Biochemist: A lone arginine stands out among the acidic and aromatic residues at this site on our target, a WYL domain containing protein. The binder is a nanobody, and numbering runs sequentially along each chain.

The target: MTSQRDMTSEDVLCDYDFPIAKRITCKDGFSLSVQATHGAYCLPRTNIGPWIKVEVGYPSSIPEFIMEFAEDQESPTDTVYPYVPIKLVEKLIQFHGGQSTNEQ

The starting nanobody: QVKLEESGGGLVQAGGSLRLSCAASGSTFNIGRMGWFRQAPGKEREFVADILTTKGPPYYADSVKGRFTIYRDNYKNTVYLQMNSLKPEDTAVYYCNARLRRQRYQYWGQGTQVTVSS

This is the structural model for those sequences.
């Protein structure tokens, strides 16, 4: 099944011209998109960090700690999470065993 | 399916004020956030401010906090940017932006020129 949130030519209607960060996969298999560019819901809204808030998107399952940030809490795996404090993202990643680097 | 039309740009002296307007038309039901970016010649487009269609505070770039205010009128599908205490550094083309709910689709207006003279 192709995710509706994949960046395809059909999904791009704007000047989204900065590199998209690869999905983060955690050691237990949980994965999520974390983006921080001037076009993403991050703070500061810049292409160069450090950032204090980031945009999370399309987690592979219902994400702990960040549901209050979902644009659509009824579709937790098919939505974005604007302006999530980066420390909560770090906590979420650690809750799932930390980022997997073995598949790089 | 979403059109954005900006207005309110112009020439103003430093210290002055302007109000930008952006009216959204078309299939506006799915807009999750509307806001403003700006681009000065030779520079990258930069974020200015945005506001949710739902609950939540507006967000501002640090360079405009305390001087600019974003607000919206949901009946008109219109977002406004009140710009006070303008500086020459605020000179740019200002673009309205709408981002779809749950998605990364974004719509852009054609831009309105703001020029702040010293």

Structural biologist: Every structure and binding outcome here is computed rather than measured. Each step edits the template, meaning the best nanobody so far, and only an improvement replaces it.

Biochemist: In CDR2, D50 forms a salt bridge with that arginine, target R45, and a hydrogen bond with target Y83. Is D50→W favourable?

Structural biologist: No, it is predicted to be very unfavourable. No reliable pose emerges, probably because a bulky, neutral ring cannot replace the charge pairing.

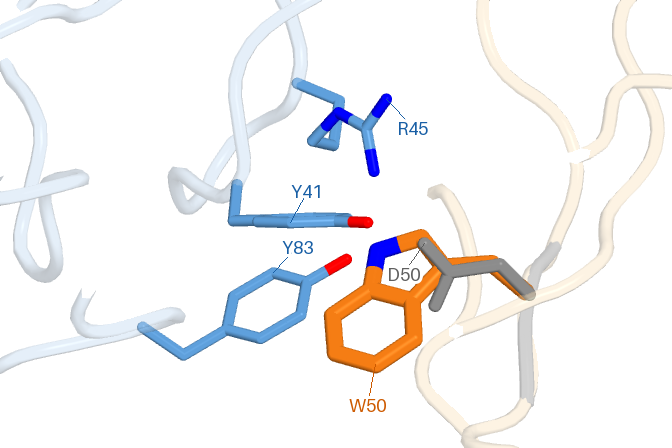
D50→W overlaid on the template's pose, with the old side chain gray, the new one orange and target Y41, R45 and Y83 blue. The close-ups each come from a single predicted structure, whose polar contacts are dashed; some don't hold up in repeat predictions, and the text doesn't count them.

Biochemist: Besides D50, binder Y59 rests against target L43 and Y83. In CDR3, R99 and R104 pair with target E55, the former also touching G39 and Y41, the latter S33 and Y58. Does D50→L/Y59→F/R99→Q/R104→K reduce binding?

Structural biologist: Yes, predicted binding falls sharply, and the placement becomes uncertain. Lost charges at 50 and 99 are plausible causes, but the edits cannot be separated.

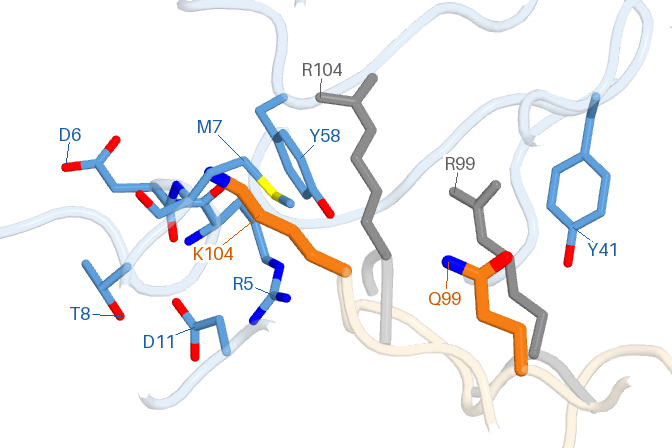
R104→K and R99→Q overlaid on the template's pose, with target Y41 and Y58.

Biochemist: Binder L100 grazes target E71, R101 contacts E71 and D72, and Y107 has no steady partner. Does L100→H/R101→H/R104→T/Y107→W give the target a stronger partner?

Structural biologist: No, a far weaker one is expected, with no dependable pose. Removing R104's bridge to target E55 may contribute.

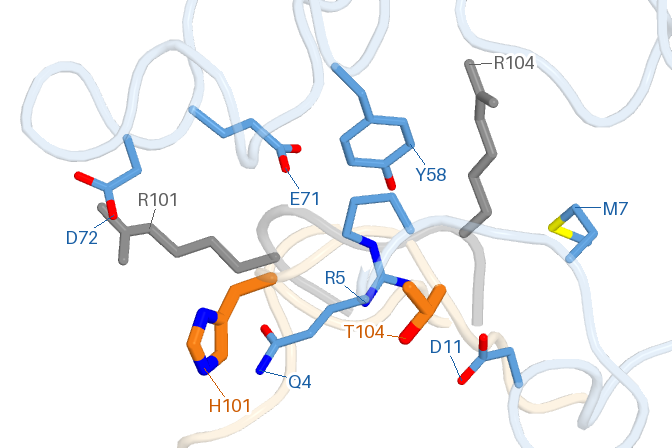
R104→T and R101→H overlaid on the template's pose, with target Y58, E71 and D72.

Biochemist: R102 in CDR3 pairs with target D72 and D78 and touches T79, while its backbone bonds to Y58 and E71. After R102→G, is binding more or less avid?

Structural biologist: Apparently neither in the prediction, so the template stays. Glycine keeps just the backbone hydrogen bonds, suggesting that the main chain matters most here.

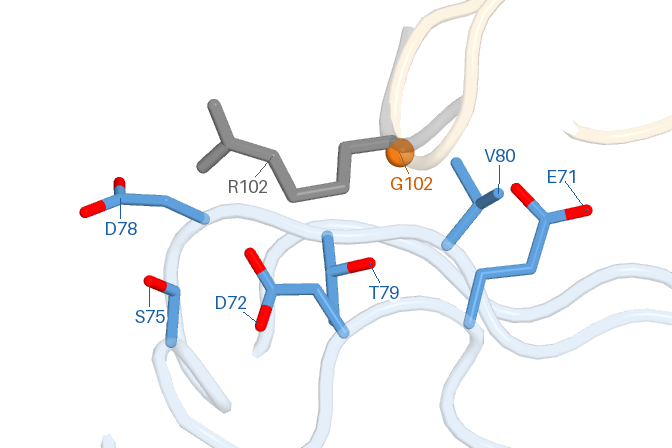
R102→G with target E71, D72, D78 and T79.

Biochemist: Y105 in CDR3 only brushes target L13. Is Y105→E favourable?

Structural biologist: No, it is modelled as unfavourable, with an uncertain pose. That faint contact doesn't explain it, though an added acid may suit this acidic surface poorly.

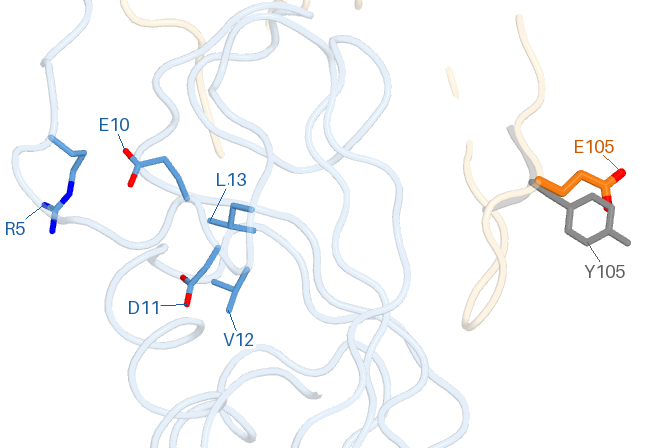
Y105→E with target E10, D11 and L13.

Biochemist: Binder R104 bridges to target E55, hydrogen-bonds to S33 and lies against Y58. Does R104→T alone reduce binding?

Structural biologist: Yes, computed binding drops steeply, and no convincing complex forms. Threonine is short and uncharged, so it presumably cannot span those partners.

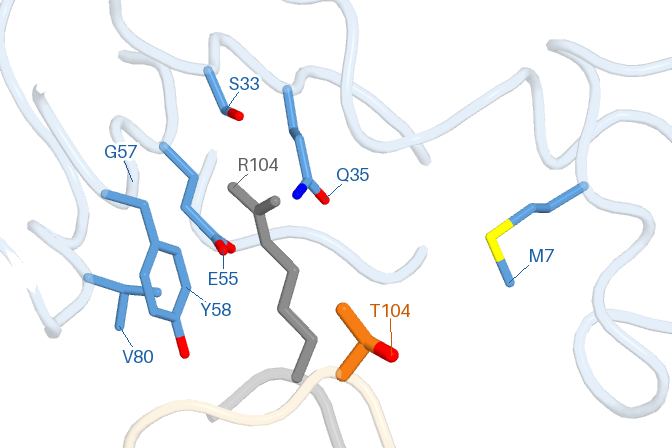
R104→T with target S33, E55 and Y58.

Biochemist: Its neighbour Q103 makes only glancing contact with target Y58, E71 and V80. Does Q103→R make a stronger partner?

Structural biologist: Yes, a stronger one is predicted, and it becomes the template. R103 forms a salt bridge with target D78 and bonds to its backbone, although binder Y59 leaves target L43. The longer, positive side chain seems to reach an acid that glutamine does not.

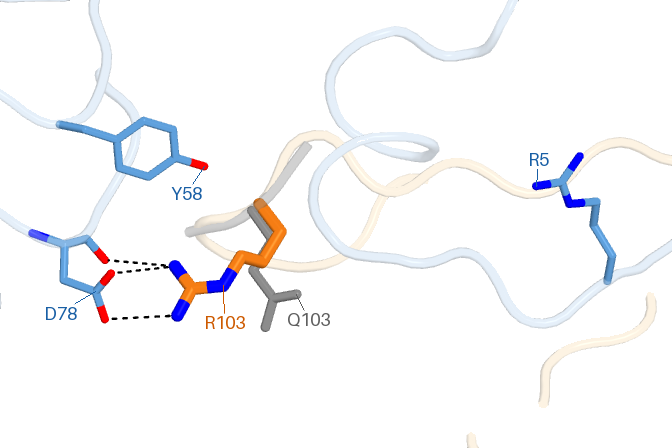
Q103→R with target R5, Y58 and D78.

Biochemist: In CDR1, R33 leans on target Y41 and Y83. After R33→E, is binding more or less avid?

Structural biologist: Far less avid, the prediction suggests, with no settled pose. A negative charge may be unwelcome beside those rings on an already acidic target.

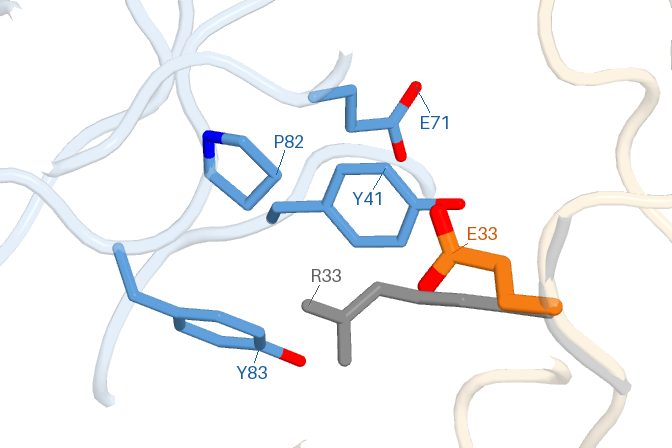
R33→E overlaid on the template's pose, with target Y41, E71 and Y83.

Biochemist: Binder R102 keeps its earlier contacts and now also bonds to the backbone of target D78. Is R102→Y favourable?

Structural biologist: No, it is computed to be strongly unfavourable. Tyrosine lies against target E71 and D72 and keeps the backbone bond to E71, but the bond to Y58 and the salt bridges go. Binder Y59 regains target L43, and binder Q106 reaches target D15, without compensating. Since glycine sheds the bridges harmlessly, the ring probably displaces the loop's backbone.

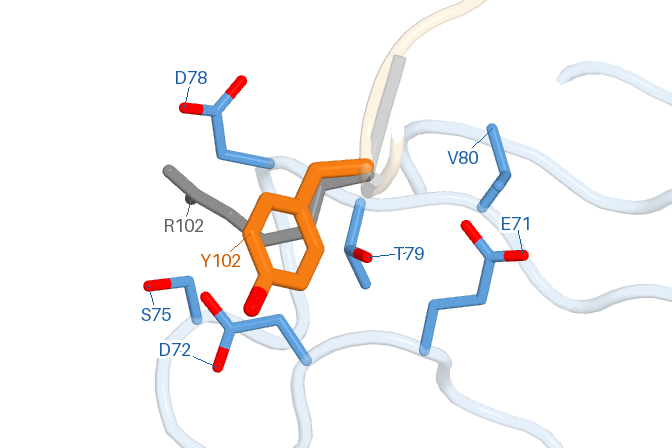
R102→Y with target E71, D72 and D78.

Biochemist: Binder R33 touches target Y41 and Y83, and binder R99 holds G39, Y41 and E55. L100 and Y105 in CDR3 now lack steady contacts. Does R33→K/R99→K/L100→Y/Y105→R reduce binding?

Structural biologist: Yes, a large reduction is predicted, without a trustworthy pose. Lysine may not reproduce arginine's hydrogen bonding at 99, but any of these edits could be responsible.

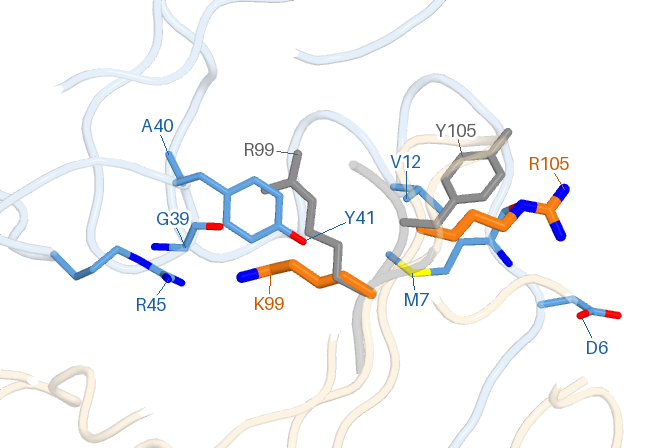
R99→K and Y105→R overlaid on the template's pose, with target V12, G39 and Y41.

Biochemist: Take that same arginine alone, with its hold on target G39, Y41 and E55. Does R99→S make a stronger partner?

Structural biologist: No, a much weaker one is expected, and the nanobody cannot be placed reliably. Serine likely lacks both the reach and the charge for this spot.

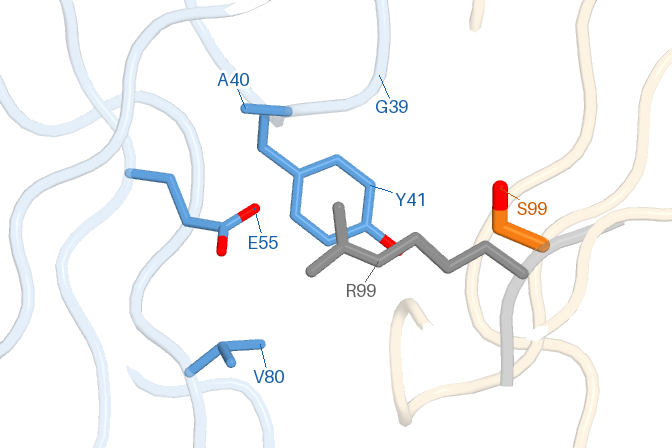
R99→S with target G39, Y41 and E55.

Biochemist: Back to binder R33, against target Y41 and Y83. After R33→N, is binding more or less avid?

Structural biologist: More avid in the prediction, so N33 joins R103 in the template. It keeps contact with target Y41, while binder L52 gains target Y41 and P82, and binder Y59 recovers L43. A smaller, neutral residue may let CDR2 settle closer without bringing glutamate's charge.

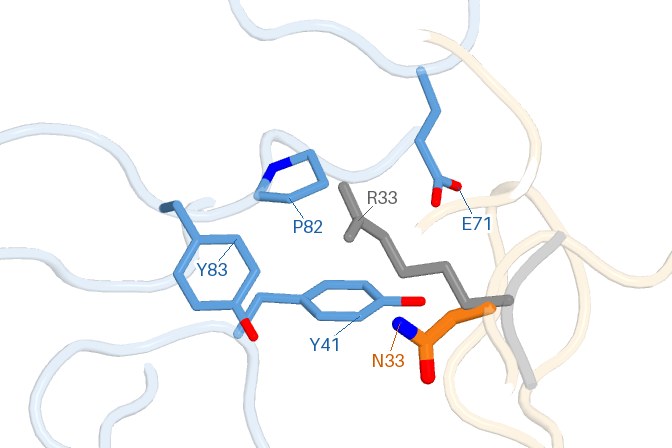
R33→N with target Y41, P82 and Y83.

Biochemist: Binder R102 still engages target D72, D78 and T79, plus Y58 and E71 through its backbone. Is R102→G favourable on this template?

Structural biologist: It is predicted to be neutral and is not kept. The backbone bonds survive, while the side-chain contacts go, as does a bond from framework W108 to target D15. Again the arginine looks dispensable.

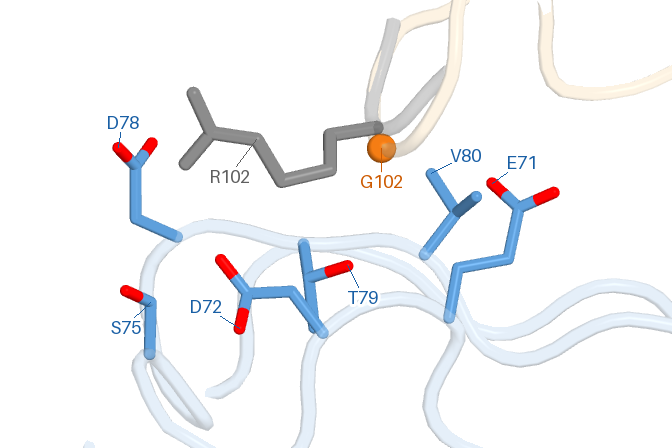
R102→G with target E71, D72, D78 and T79.

Biochemist: Binder L52 touches target Y41 and P82. In CDR3, R101 contacts target D72 and the backbone of E71, R102 is as before, and Q106 bonds to target G39's backbone. Does L52→S/R101→I/R102→G/Q106→H reduce binding?

Structural biologist: No, predicted binding increases, and all four edits enter the template. S52 has no steady contact, I101 rests on target E71, and G102 keeps the backbone bonds. H106 retains target G39 and adds a hydrogen bond to D15 and packing against F18. Framework R45 and W108 lose their bonds to target H38 and D15, respectively. The histidine's polar ring may help, but its effect is not isolated.

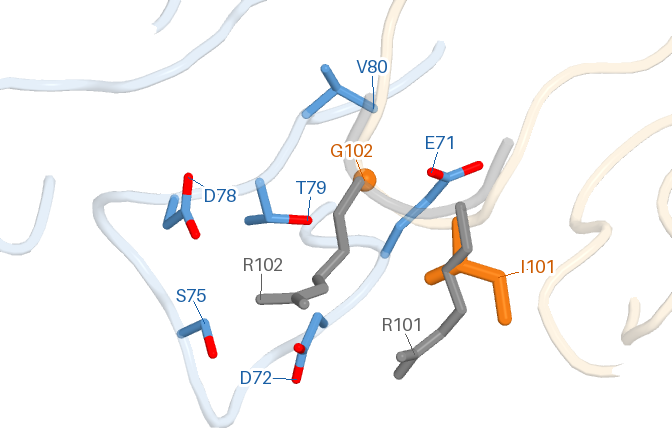
R102→G and R101→I with target E71, D72 and D78.

Biochemist: Binder N33 and Y59 touch target Y41 and Y83, respectively, while R99 keeps its usual partners and G102 its backbone bonds. Does N33→G/Y59→T/R99→L/G102→S make a stronger partner?

Structural biologist: No, a far weaker one is modelled, with no credible pose. Leucine cannot pair with target E55, which fits the serine result at 99, though the other edits may also hurt.

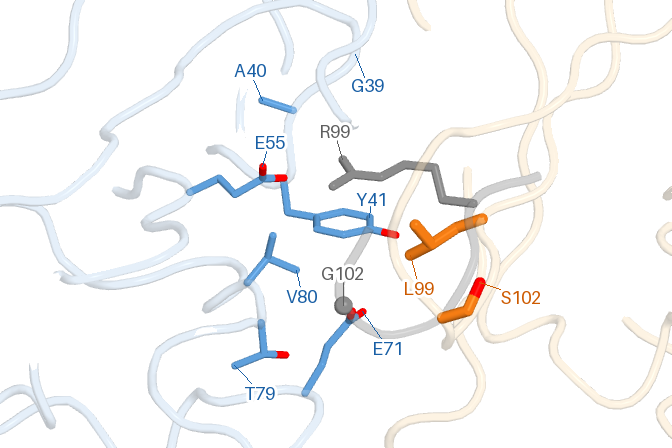
R99→L and G102→S overlaid on the template's pose, with target Y41, E55 and E71.

Biochemist: Binder R104 now bridges target E10 and E55, bonds to S33, and lies along Q35 and Y58. After R104→L, is binding more or less avid?

Structural biologist: Less avid, by prediction. Leucine retains only the contact with target Y58, so hydrophobic packing apparently replaces just part of what arginine does.

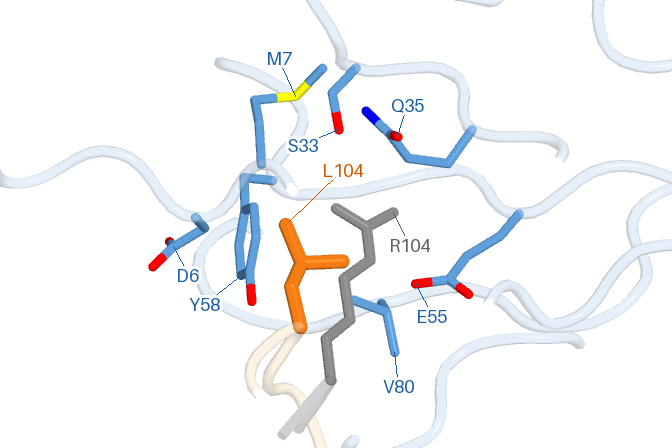
R104→L with target S33, Q35, E55 and Y58.

Biochemist: Binder R99 and R104 share target E55, I101 touches target E71, and H106 meets target D15, F18 and G39. Is R99→V/I101→R/R104→S/H106→Q favourable?

Structural biologist: No, it is predicted to be highly unfavourable, leaving the pose unresolved. Positions 101 and 106 merely revert, so suspicion falls mainly on losing the arginines around target E55.

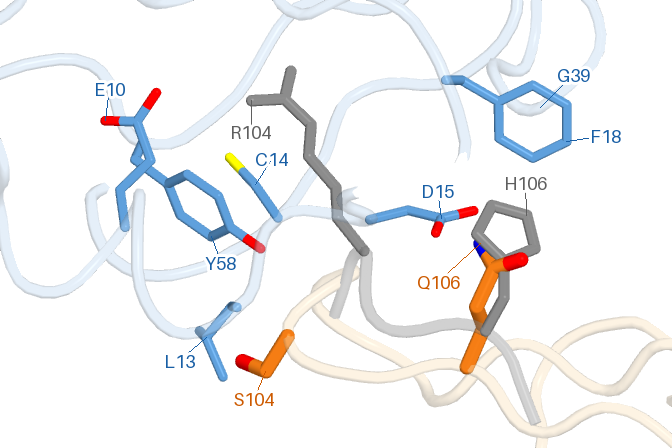
R104→S and H106→Q overlaid on the template's pose, with target E10, D15, F18 and Y58.

Biochemist: L100 in CDR3 scarcely reaches target E71. Does L100→K reduce binding?

Structural biologist: No, computed binding holds, and the template stays. Lysine pairs with target E10, and binder Y105 settles against target L13. These contacts bring no evident gain, perhaps because shedding water offsets the new bridge.

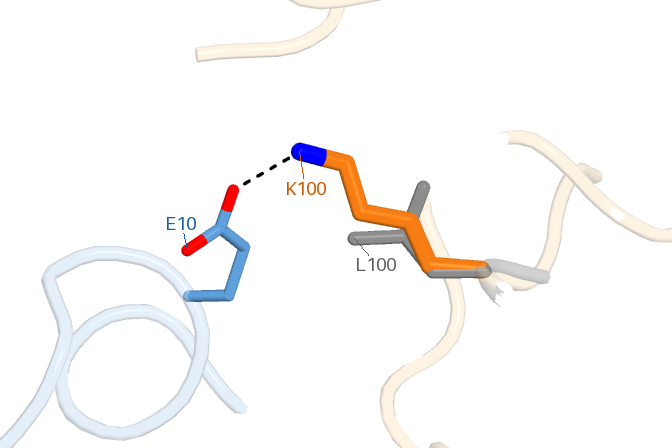
L100→K with target E10.

Biochemist: Which design is best overall?

Structural biologist: The one carrying R33→N/L52→S/R101→I/R102→G/Q103→R/Q106→H. It is predicted to bind far better than the start, with a confidently modelled interface.

Its sequence: QVKLEESGGGLVQAGGSLRLSCAASGSTFNIGNMGWFRQAPGKEREFVADISTTKGPPYYADSVKGRFTIYRDNYKNTVYLQMNSLKPEDTAVYYCNARLIGRRYHYWGQGTQVTVSS

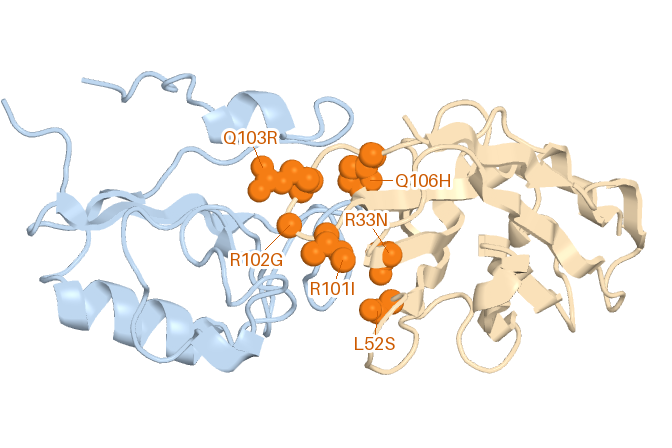
The whole final complex, with the target pale blue, the binder pale orange and side chains that differ from the start as orange spheres.

Biochemist: So what does this target want from a binder?

Structural biologist: The predictions favour CDR3 arginines placed against particular acids: R99 and R104 at target E55, and R103 at target D78. Position 102 contributes through its backbone, so glycine suffices. Isoleucine at 101 and histidine at 106 fit, though their support comes from a combined step.

Outside CDR3, they favour a small, neutral asparagine at 33 against target Y41, and keeping D50 opposite target R45. Binder Y59 covers target Y83, while framework F37, F47 and W108 supply aromatic packing around target F18 and H38, although none of these is edited alone.

They argue against shortening or neutralising the arginines at 99 and 104, putting bulky rings at 50 or 102, and adding acids at 33 or 105.